Client: The target is a nitroreductase family deazaflavin-dependent oxidoreductase from Nitrososphaerota.

Target sequence: MVDGAVRVRLTTRGRRTGRPHTVWLTAVSYMGDYYFSRHRPDSDWFLNALADPSVLVHVGDRAVEGMASRVDDPATVSIISSIKYPGEARAAERRVTIRVERRAVDGAPA

Starting minibinder sequence: QQVGEYKGRPFDDYEDYLRFIRRLVRRWLARRVAAGESPEAALLLEALDKGEIDDDELEALFQELVADEAAQ

Co-folded model of the target and the binder:
């Protein structure tokens, strides 16, 4: 498990279609969970994850199942932004953030 | 929006900026695929054409493009 920022694919279920939607984005691995943040709260992946929190995080060839929830704690949001943008002024910009709580099993992903 | 300009082309708003950099990033990825530089470039190019790259990640790819071109 490597803490830090990593380019992954996130699969969410379309809130209107029920179909899977997969996008490339940056995850922040922190304290055993994955975090996803963005400036604009109107992206499909963000709204989909809030509507149906069962998501997949694809790290390389591995798929990790998780449950998404909104992070409202400003201190946590600030920590995640600082990891995503180390030493950059934009780390202080407002972002909406979700936490993906993954199933911690001594099993490889399926 | 306040996205500025690139090579003398001012942008009307953030969406206009995203449409513009998407074209540049696509061309850049296509060149990398043709050069055989990275299997990841081929995956990203496919994802870009399918609209499967988050906006923040598209901007990150654009920053990589700018850095790559400056090194040449």
């Amino acid at each position: 498990m490597v803490d830090g920022a990593v380019r992954v694919r996130l699969t969410t279920r379309g809130r209107r279609t029920g179909r899977p939607h997969t996008v490339w984005l940056t995850a922040v691995s922190y304290m055993g969970d994955y975090y996803f943040s963005r400036h604009r709260p109107d992206s499909d992946w963000f709204l989909n994850a809030l509507a149906d929190p069962s998501v997949l995080v694809h790290v390389g060839d591995r798929a990790v199942e998780g449950m998404a929830s909104r992070v409202d704690d400003p201190a946590t949001v600030s920590i995640i932004s600082s990891i995503k943008y180390p030493g950059e002024a934009r780390a202080a910009e407002r972002r909406v953030t979700i936490r993906v709580e993954r199933r911690a099993v001594d099993g490889a992903p399926a | 929006q306040q996205v500025g300009e690139y090579k003398g082309r001012p942008f009307d708003d953030y969406e206009d900026y995203l449409r513009f950099i998407r074209r540049l990033v696509r061309r850049w990825l296509a060149r990398r695929v043709a050069a055989g530089e990275s299997p990841e470039a081929a995956l990203l190019l496919e994802a870009l054409d399918k609209g499967e790259i988050d906006d923040d990640e598209l901007e990150a790819l654009f920053q990589e493009l700018v850095a790559d071109e400056a090194a040449q």

Consultant: All the structures and binding effects I describe are computational predictions, not laboratory measurements.

Client: What does L44A do to the binder?

Consultant: Predicted affinity falls. Leu44, in the binder's second helix, rests against the target's Trp24. Alanine is probably too short to preserve that hydrophobic contact, and the mutant has no reliable modelled position on the target.

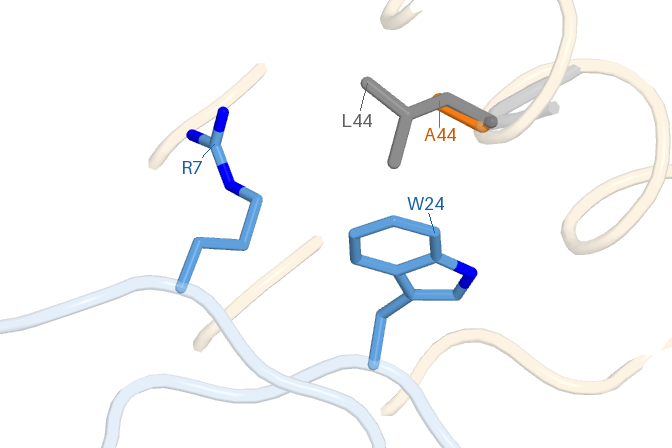
L44A overlaid on the parent's pose, with the old side chain gray, the new one orange, and target Arg7 and Trp24 blue. Each close-up shows one of several predicted models, with close polar atoms joined by dashes; the discussion ignores those that don't recur across predictions.

Client: What about L61F, in the third helix?

Consultant: Predicted affinity is about the same, so the parent sequence stays. Binder Leu61 only grazes target Arg7, and the mutant's placement is too uncertain to say what phenylalanine touches.

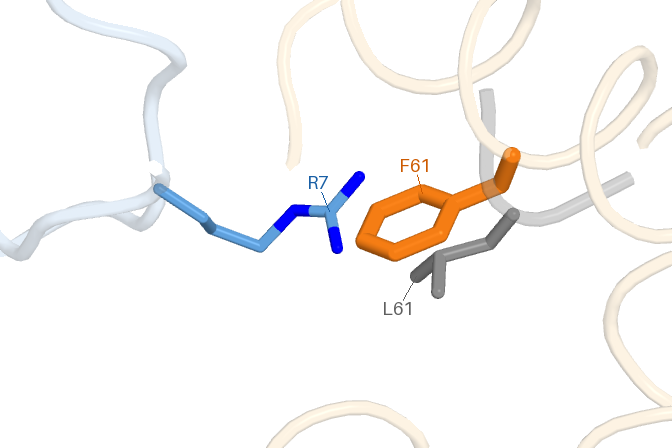
L61F beside target Arg7.

Client: And E57S, in that same helix?

Consultant: Predicted binding is essentially unchanged. Binder Glu57 forms a salt bridge with target Arg7, hydrogen-bonds to Thr26 and lies against Trp24 and Leu25. Serine keeps the last two contacts and bonds to the Trp24 backbone, while binder Asp54 and Asp55 lose their salt bridges to target Arg38. Gains and losses may cancel, and the mutation is not kept.

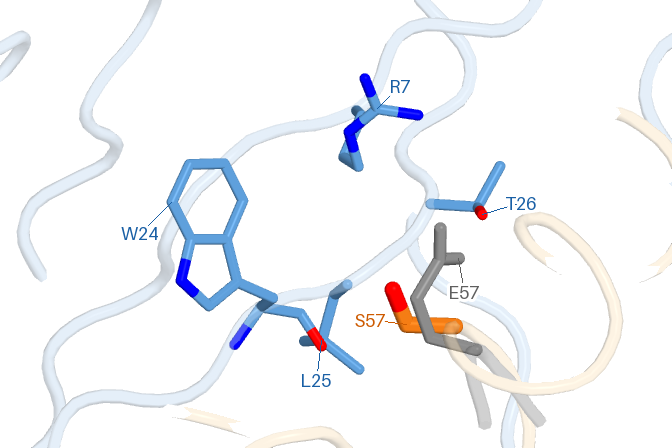
E57S with target Arg7, Trp24, Leu25 and Thr26.

Client: How does L43F fare?

Consultant: It is a poorer predicted binder. Leu43, in the binder's second helix, hardly reaches target Trp24. With no dependable model of the mutant complex, the contacts leave the loss unexplained.

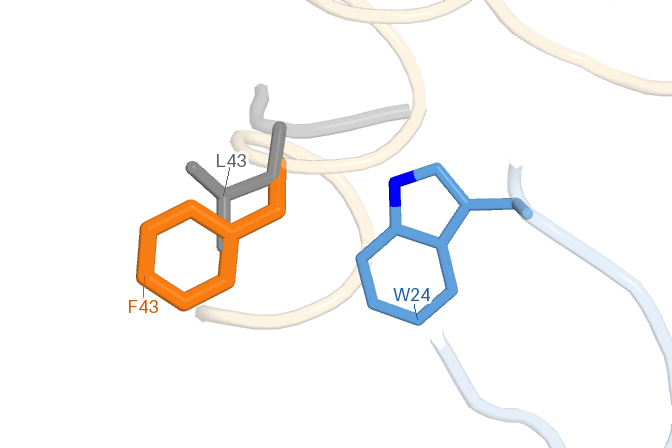
L43F near target Trp24.

Client: What happens with E52I, in the loop after that helix?

Consultant: Predicted affinity is lower. Binder Glu52 hydrogen-bonds to target Trp24, backbone to backbone. Isoleucine branches close to the main chain and might disturb that pairing, though the mutant's binding position is unresolved.

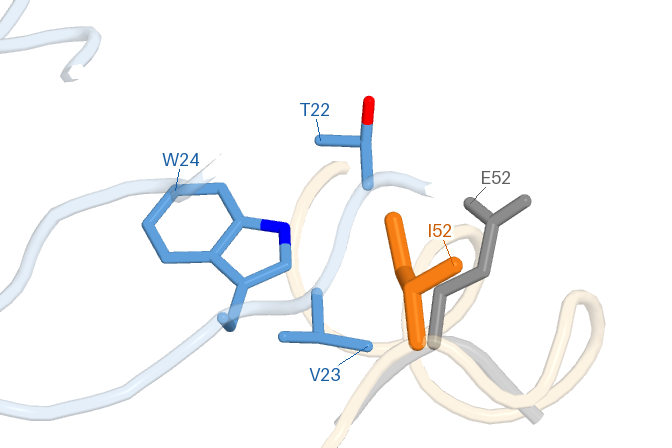
E52I overlaid on the parent's pose, with target Thr22, Val23 and Trp24.

Client: And D54T, further along the loop?

Consultant: It is predicted to impair binding. Binder Asp54 pairs its backbone with that of target Trp24, contacts Leu25 and Trp45, hydrogen-bonds to Trp45 and forms a salt bridge with Arg38. The mutant cannot be placed reliably. Threonine may give up aspartate's polar interactions without reaching far enough to replace them.

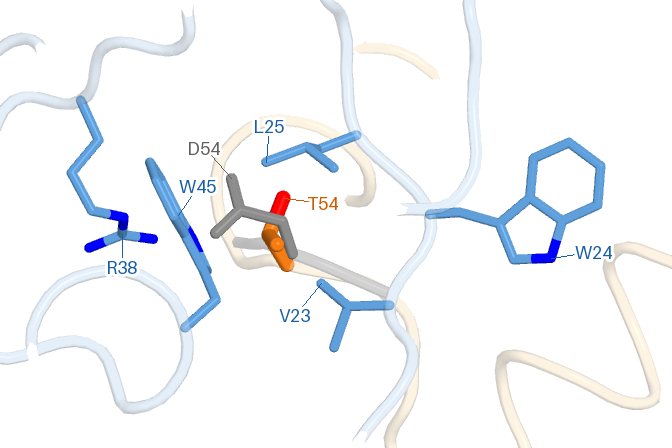
D54T overlaid on the parent's pose, with target Trp24, Leu25, Arg38 and Trp45.

Client: What does I53L do?

Consultant: Predicted affinity falls. Ile53, in the binder's loop, leans on target Trp24, and with leucine no convincing complex emerges. The two residues are equal in size, so shape probably matters here.

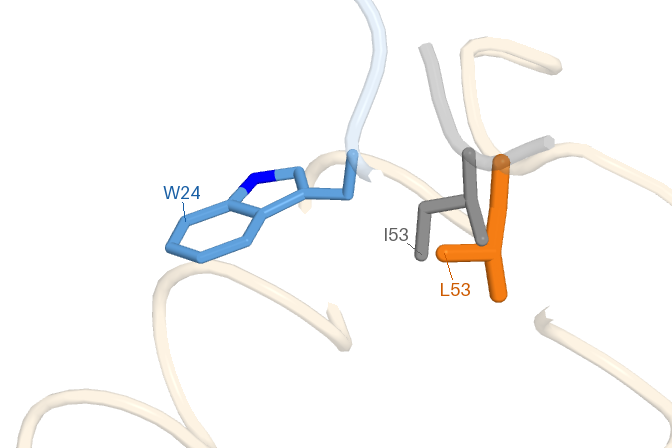
I53L beside target Trp24.

Client: How about L44W?

Consultant: This mutant is a poorer predicted binder, with no settled orientation on the target. A bulky indole may not fit where binder Leu44 meets target Trp24.

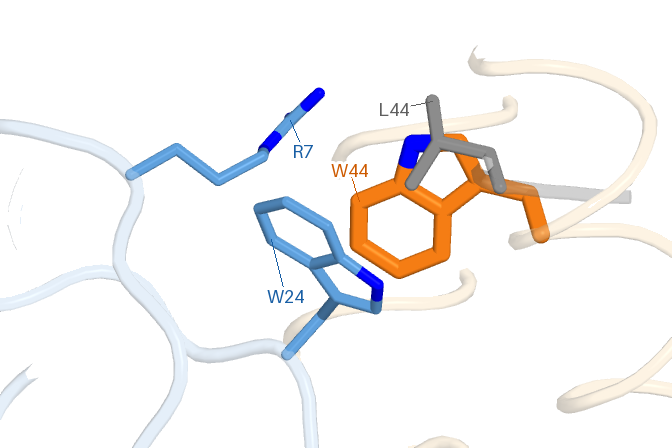
L44W with target Arg7 and Trp24.

Client: And E40W?

Consultant: Predicted affinity is lower. Glu40, in the binder's second helix, pairs its negative charge with target Arg7. Tryptophan cannot form that salt bridge, a plausible cause, although the mutant's own contacts are uncertain.

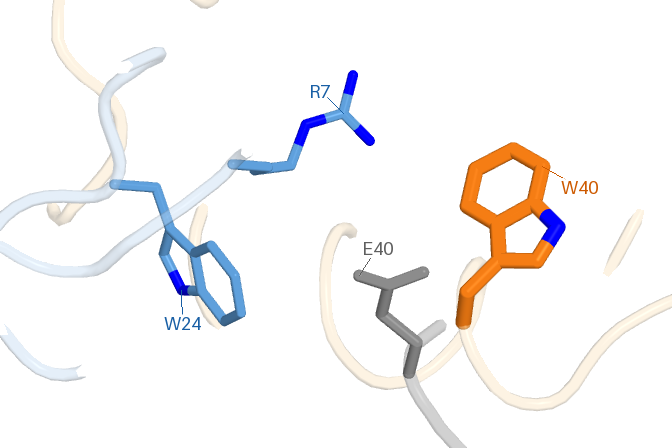
E40W with target Arg7 and Trp24.

Client: What comes of L44I?

Consultant: It is predicted to impair binding, and the modelled complex is unreliable. Isoleucine is hydrophobic like binder Leu44, but its earlier branching may suit the helix, or the surface of target Trp24, less well.

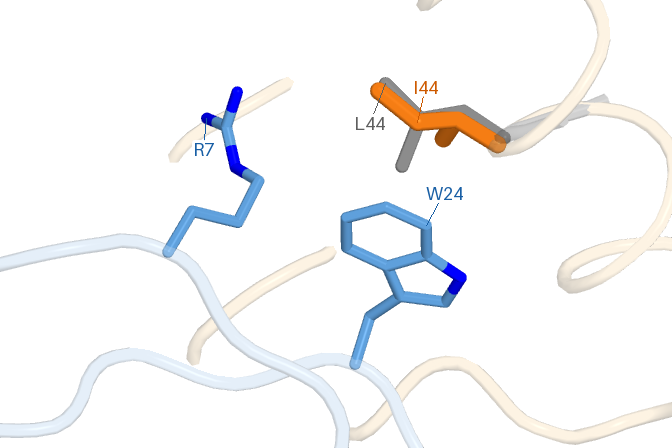
L44I overlaid on the parent's pose, with target Arg7 and Trp24.

Client: What about E57A?

Consultant: Predicted affinity rises sharply, and this mutant becomes the parent sequence. Binder Ala57 gives up glutamate's links to target Arg7 and Thr26 but still nestles against Trp24 and Leu25. Binder Asp56 now rests on target His39 and binder Leu61 on target Arg7, while binder Asp54 and Asp55 lose their bridges to target Arg38. A small, nonpolar, helix-friendly residue seems to suit this hydrophobic patch, which could explain why polar serine brings no gain.

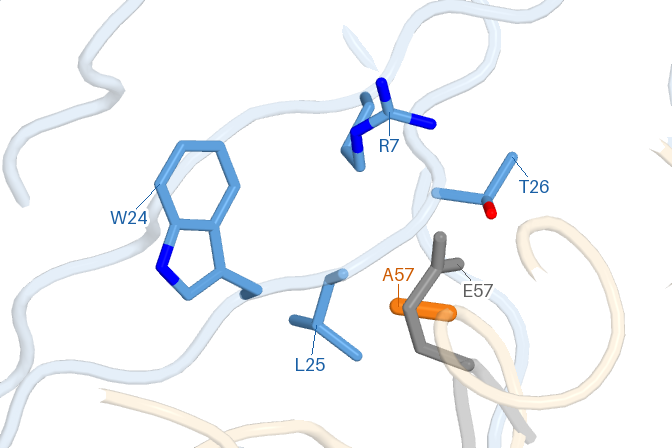
E57A with target Arg7, Trp24, Leu25 and Thr26.

Client: On that parent sequence, what does A60M do?

Consultant: Predicted affinity falls. Ala60, in the binder's third helix, just brushes target Thr26, whereas methionine presses against Thr26, Lys84 and Tyr85. More contact is not necessarily better, and these contacts do not explain the decline.

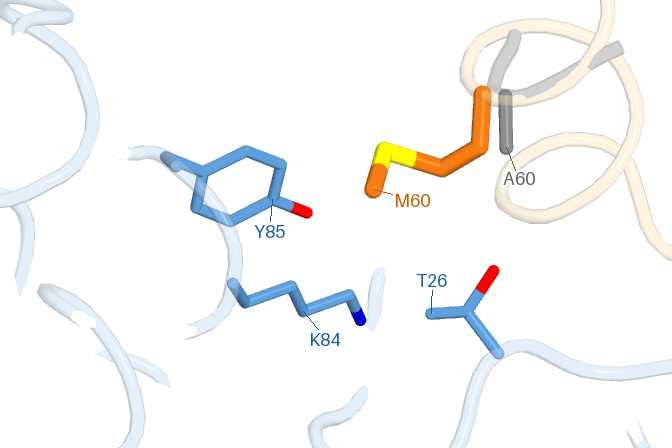
A60M with target Thr26, Lys84 and Tyr85.

Client: How does E40Q compare?

Consultant: It is a poorer predicted binder. In this parent sequence, binder Glu40 both bridges to target Arg7 and touches Trp24, while glutamine only skims Arg7. Since glutamine is similar in size but neutral, the charge probably matters, in keeping with E40W.

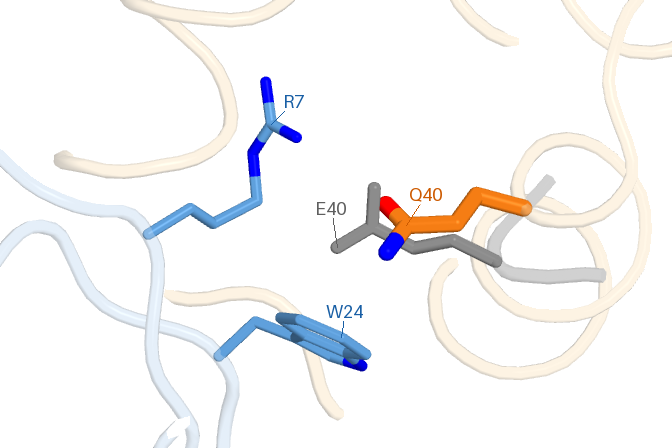
E40Q with target Arg7 and Trp24.

Client: And D56W?

Consultant: Predicted affinity is far lower. Asp56, in the binder's third helix, touches and hydrogen-bonds to target His39 and forms a salt bridge with Lys84. Tryptophan removes the charge and may crowd this polar spot, but there is no trustworthy mutant complex to confirm that.

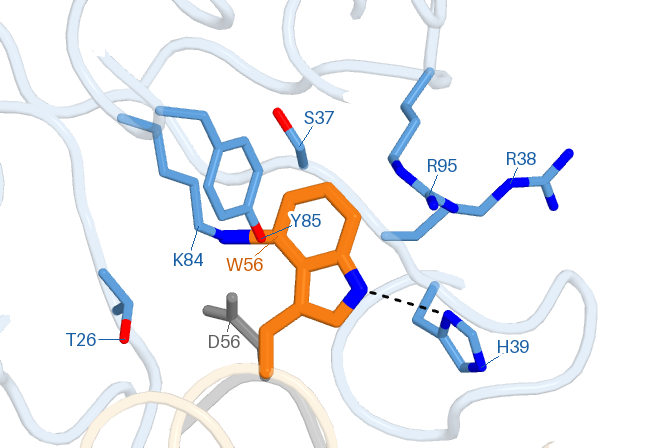
D56W among target residues including Thr26, His39, Lys84 and Tyr85.

Client: What about E15A, in the first helix?

Consultant: It is predicted to impair binding. Binder Glu15 forms a salt bridge with target Arg40, and alanine makes no lasting contact. Binder Asp54 gains packing against target Trp45, and binder Glu59 a hydrogen bond to target His39, but these apparently do not compensate.

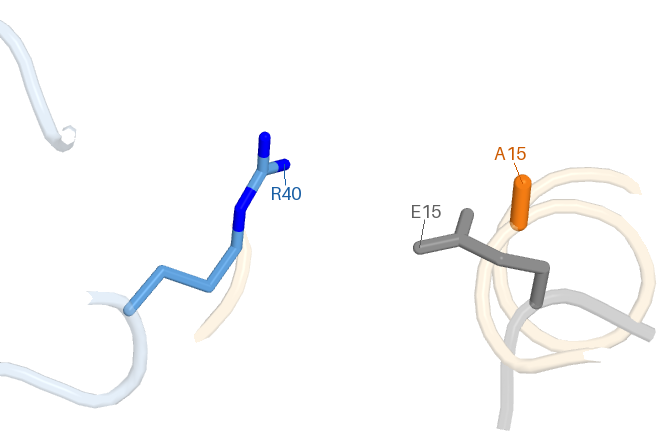
E15A near target Arg40.

Client: How does L44Y fare?

Consultant: It is a much poorer predicted binder. Binder Leu44 now sits against both Arg7 and Trp24 of the target. Tyrosine keeps those contacts and adds a hydrogen bond to Arg7, but binder Glu40 loses its salt bridge to that arginine. The larger ring may disrupt a more valuable interaction than it supplies.

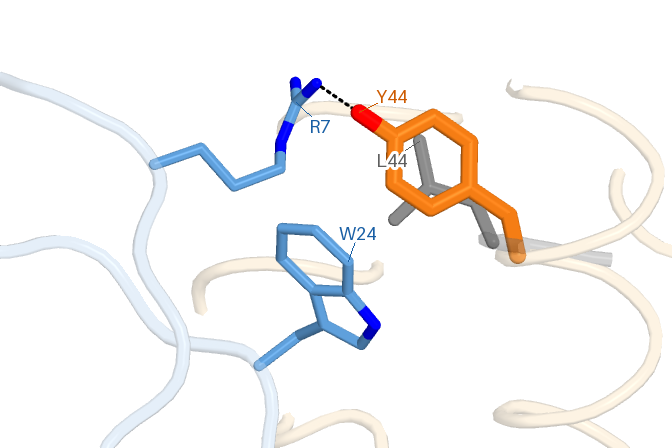
L44Y with target Arg7 and Trp24.

Client: And L44I, this time with Ala57 in the binder?

Consultant: Predicted affinity falls steeply, and no clear binding arrangement emerges. Alongside the alanine, tryptophan and tyrosine mutants, this suggests that leucine's particular shape is what fits against target Arg7 and Trp24.

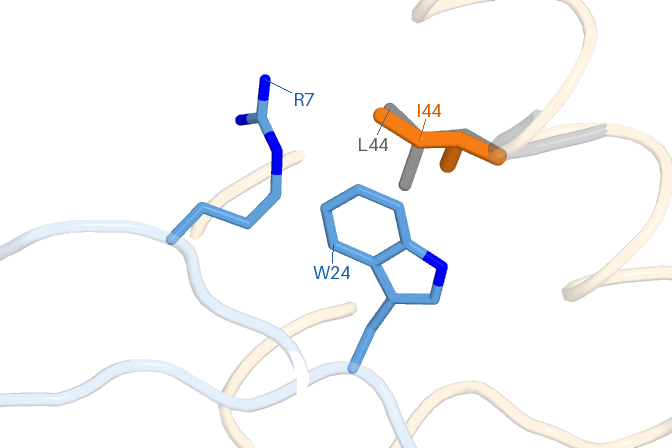
L44I with target Arg7 and Trp24.

Client: What does D55S do?

Consultant: Predicted affinity is lower. Asp55, in the binder's third helix, pairs with target Arg40 in this parent sequence, whereas serine makes only glancing contact with target Arg38. Binder Glu15 also loses its bridge to Arg40, and binder Asp56 its packing against target His39, so Asp55 may help organize its surroundings.

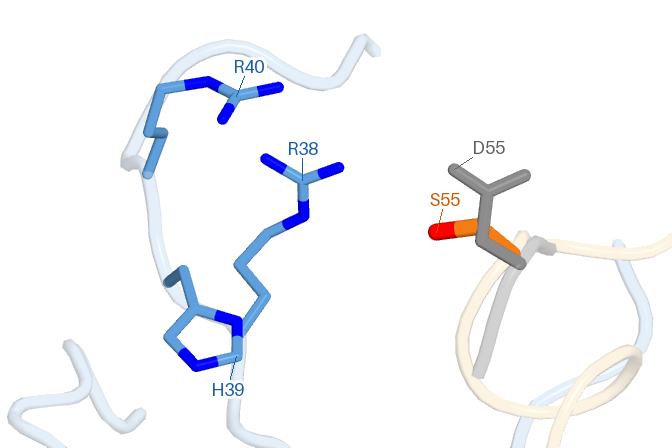
D55S with target Arg38, His39 and Arg40.

Client: What about D54M?

Consultant: Predicted affinity is far higher, and the mutation joins the parent sequence. Binder Met54 keeps the backbone bond to target Trp24 and the contact with Leu25. It loses aspartate's hydrogen bond to target Trp45 but lies against that ring and Val23. Binder Asp56 also gains a backbone hydrogen bond to target Thr26 and packing against Lys84. A long, flexible, nonpolar chain probably covers this patch as short, branched threonine cannot, though D54T comes from a different parent sequence.

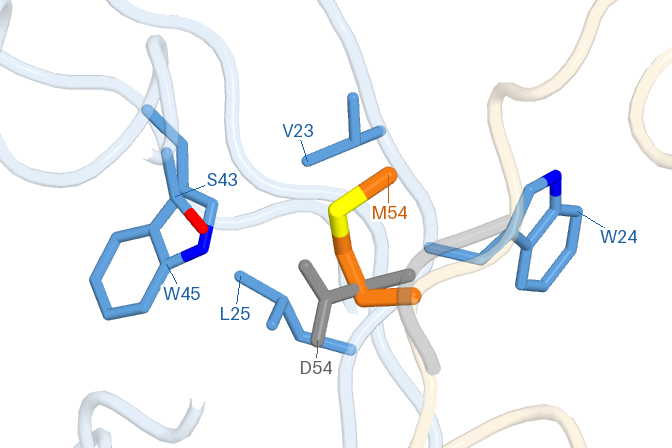
D54M with target Val23, Trp24, Leu25 and Trp45.

Client: Which design comes out best overall?

Consultant: E57A+D54M, a far better predicted binder than the starting design.

Its sequence is: QQVGEYKGRPFDDYEDYLRFIRRLVRRWLARRVAAGESPEAALLLEALDKGEIMDDALEALFQELVADEAAQ

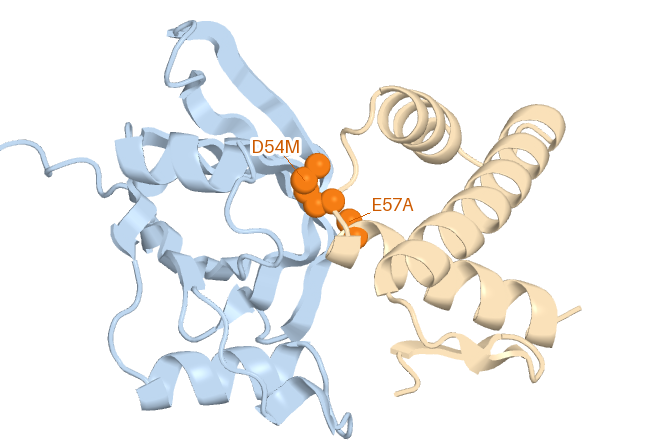
The whole E57A+D54M complex, with the target pale blue, the binder pale orange and the mutated side chains as orange spheres.

Client: What does this target want from a binder?

Consultant: The predictions favor a closely fitted hydrophobic center around target Val23, Trp24, Leu25 and Trp45. On the binder, that means leucine at 44, isoleucine at 53, a long nonpolar methionine at 54 and a small alanine at 57, with the backbones of residues 52 and 54 hydrogen-bonded to target Trp24.

Around that center, they favor acidic binder residues facing the target's basic ones: Glu40 and Glu64 with Arg7, Glu15 and Asp55 with Arg40, Asp56 with Lys84, and Glu59 with Arg90. Binder Glu59 and Glu64 are supported only by modelled contacts, as no mutant probes them.

They argue against removing the binder's charges at 15, 40, 55 or 56, adding bulk at 43, 44 or 60, and placing early-branching side chains at 52 or 54. Even exchanging leucine and isoleucine at 44 or 53 lowers predicted affinity, so shape appears to count as well as hydrophobicity.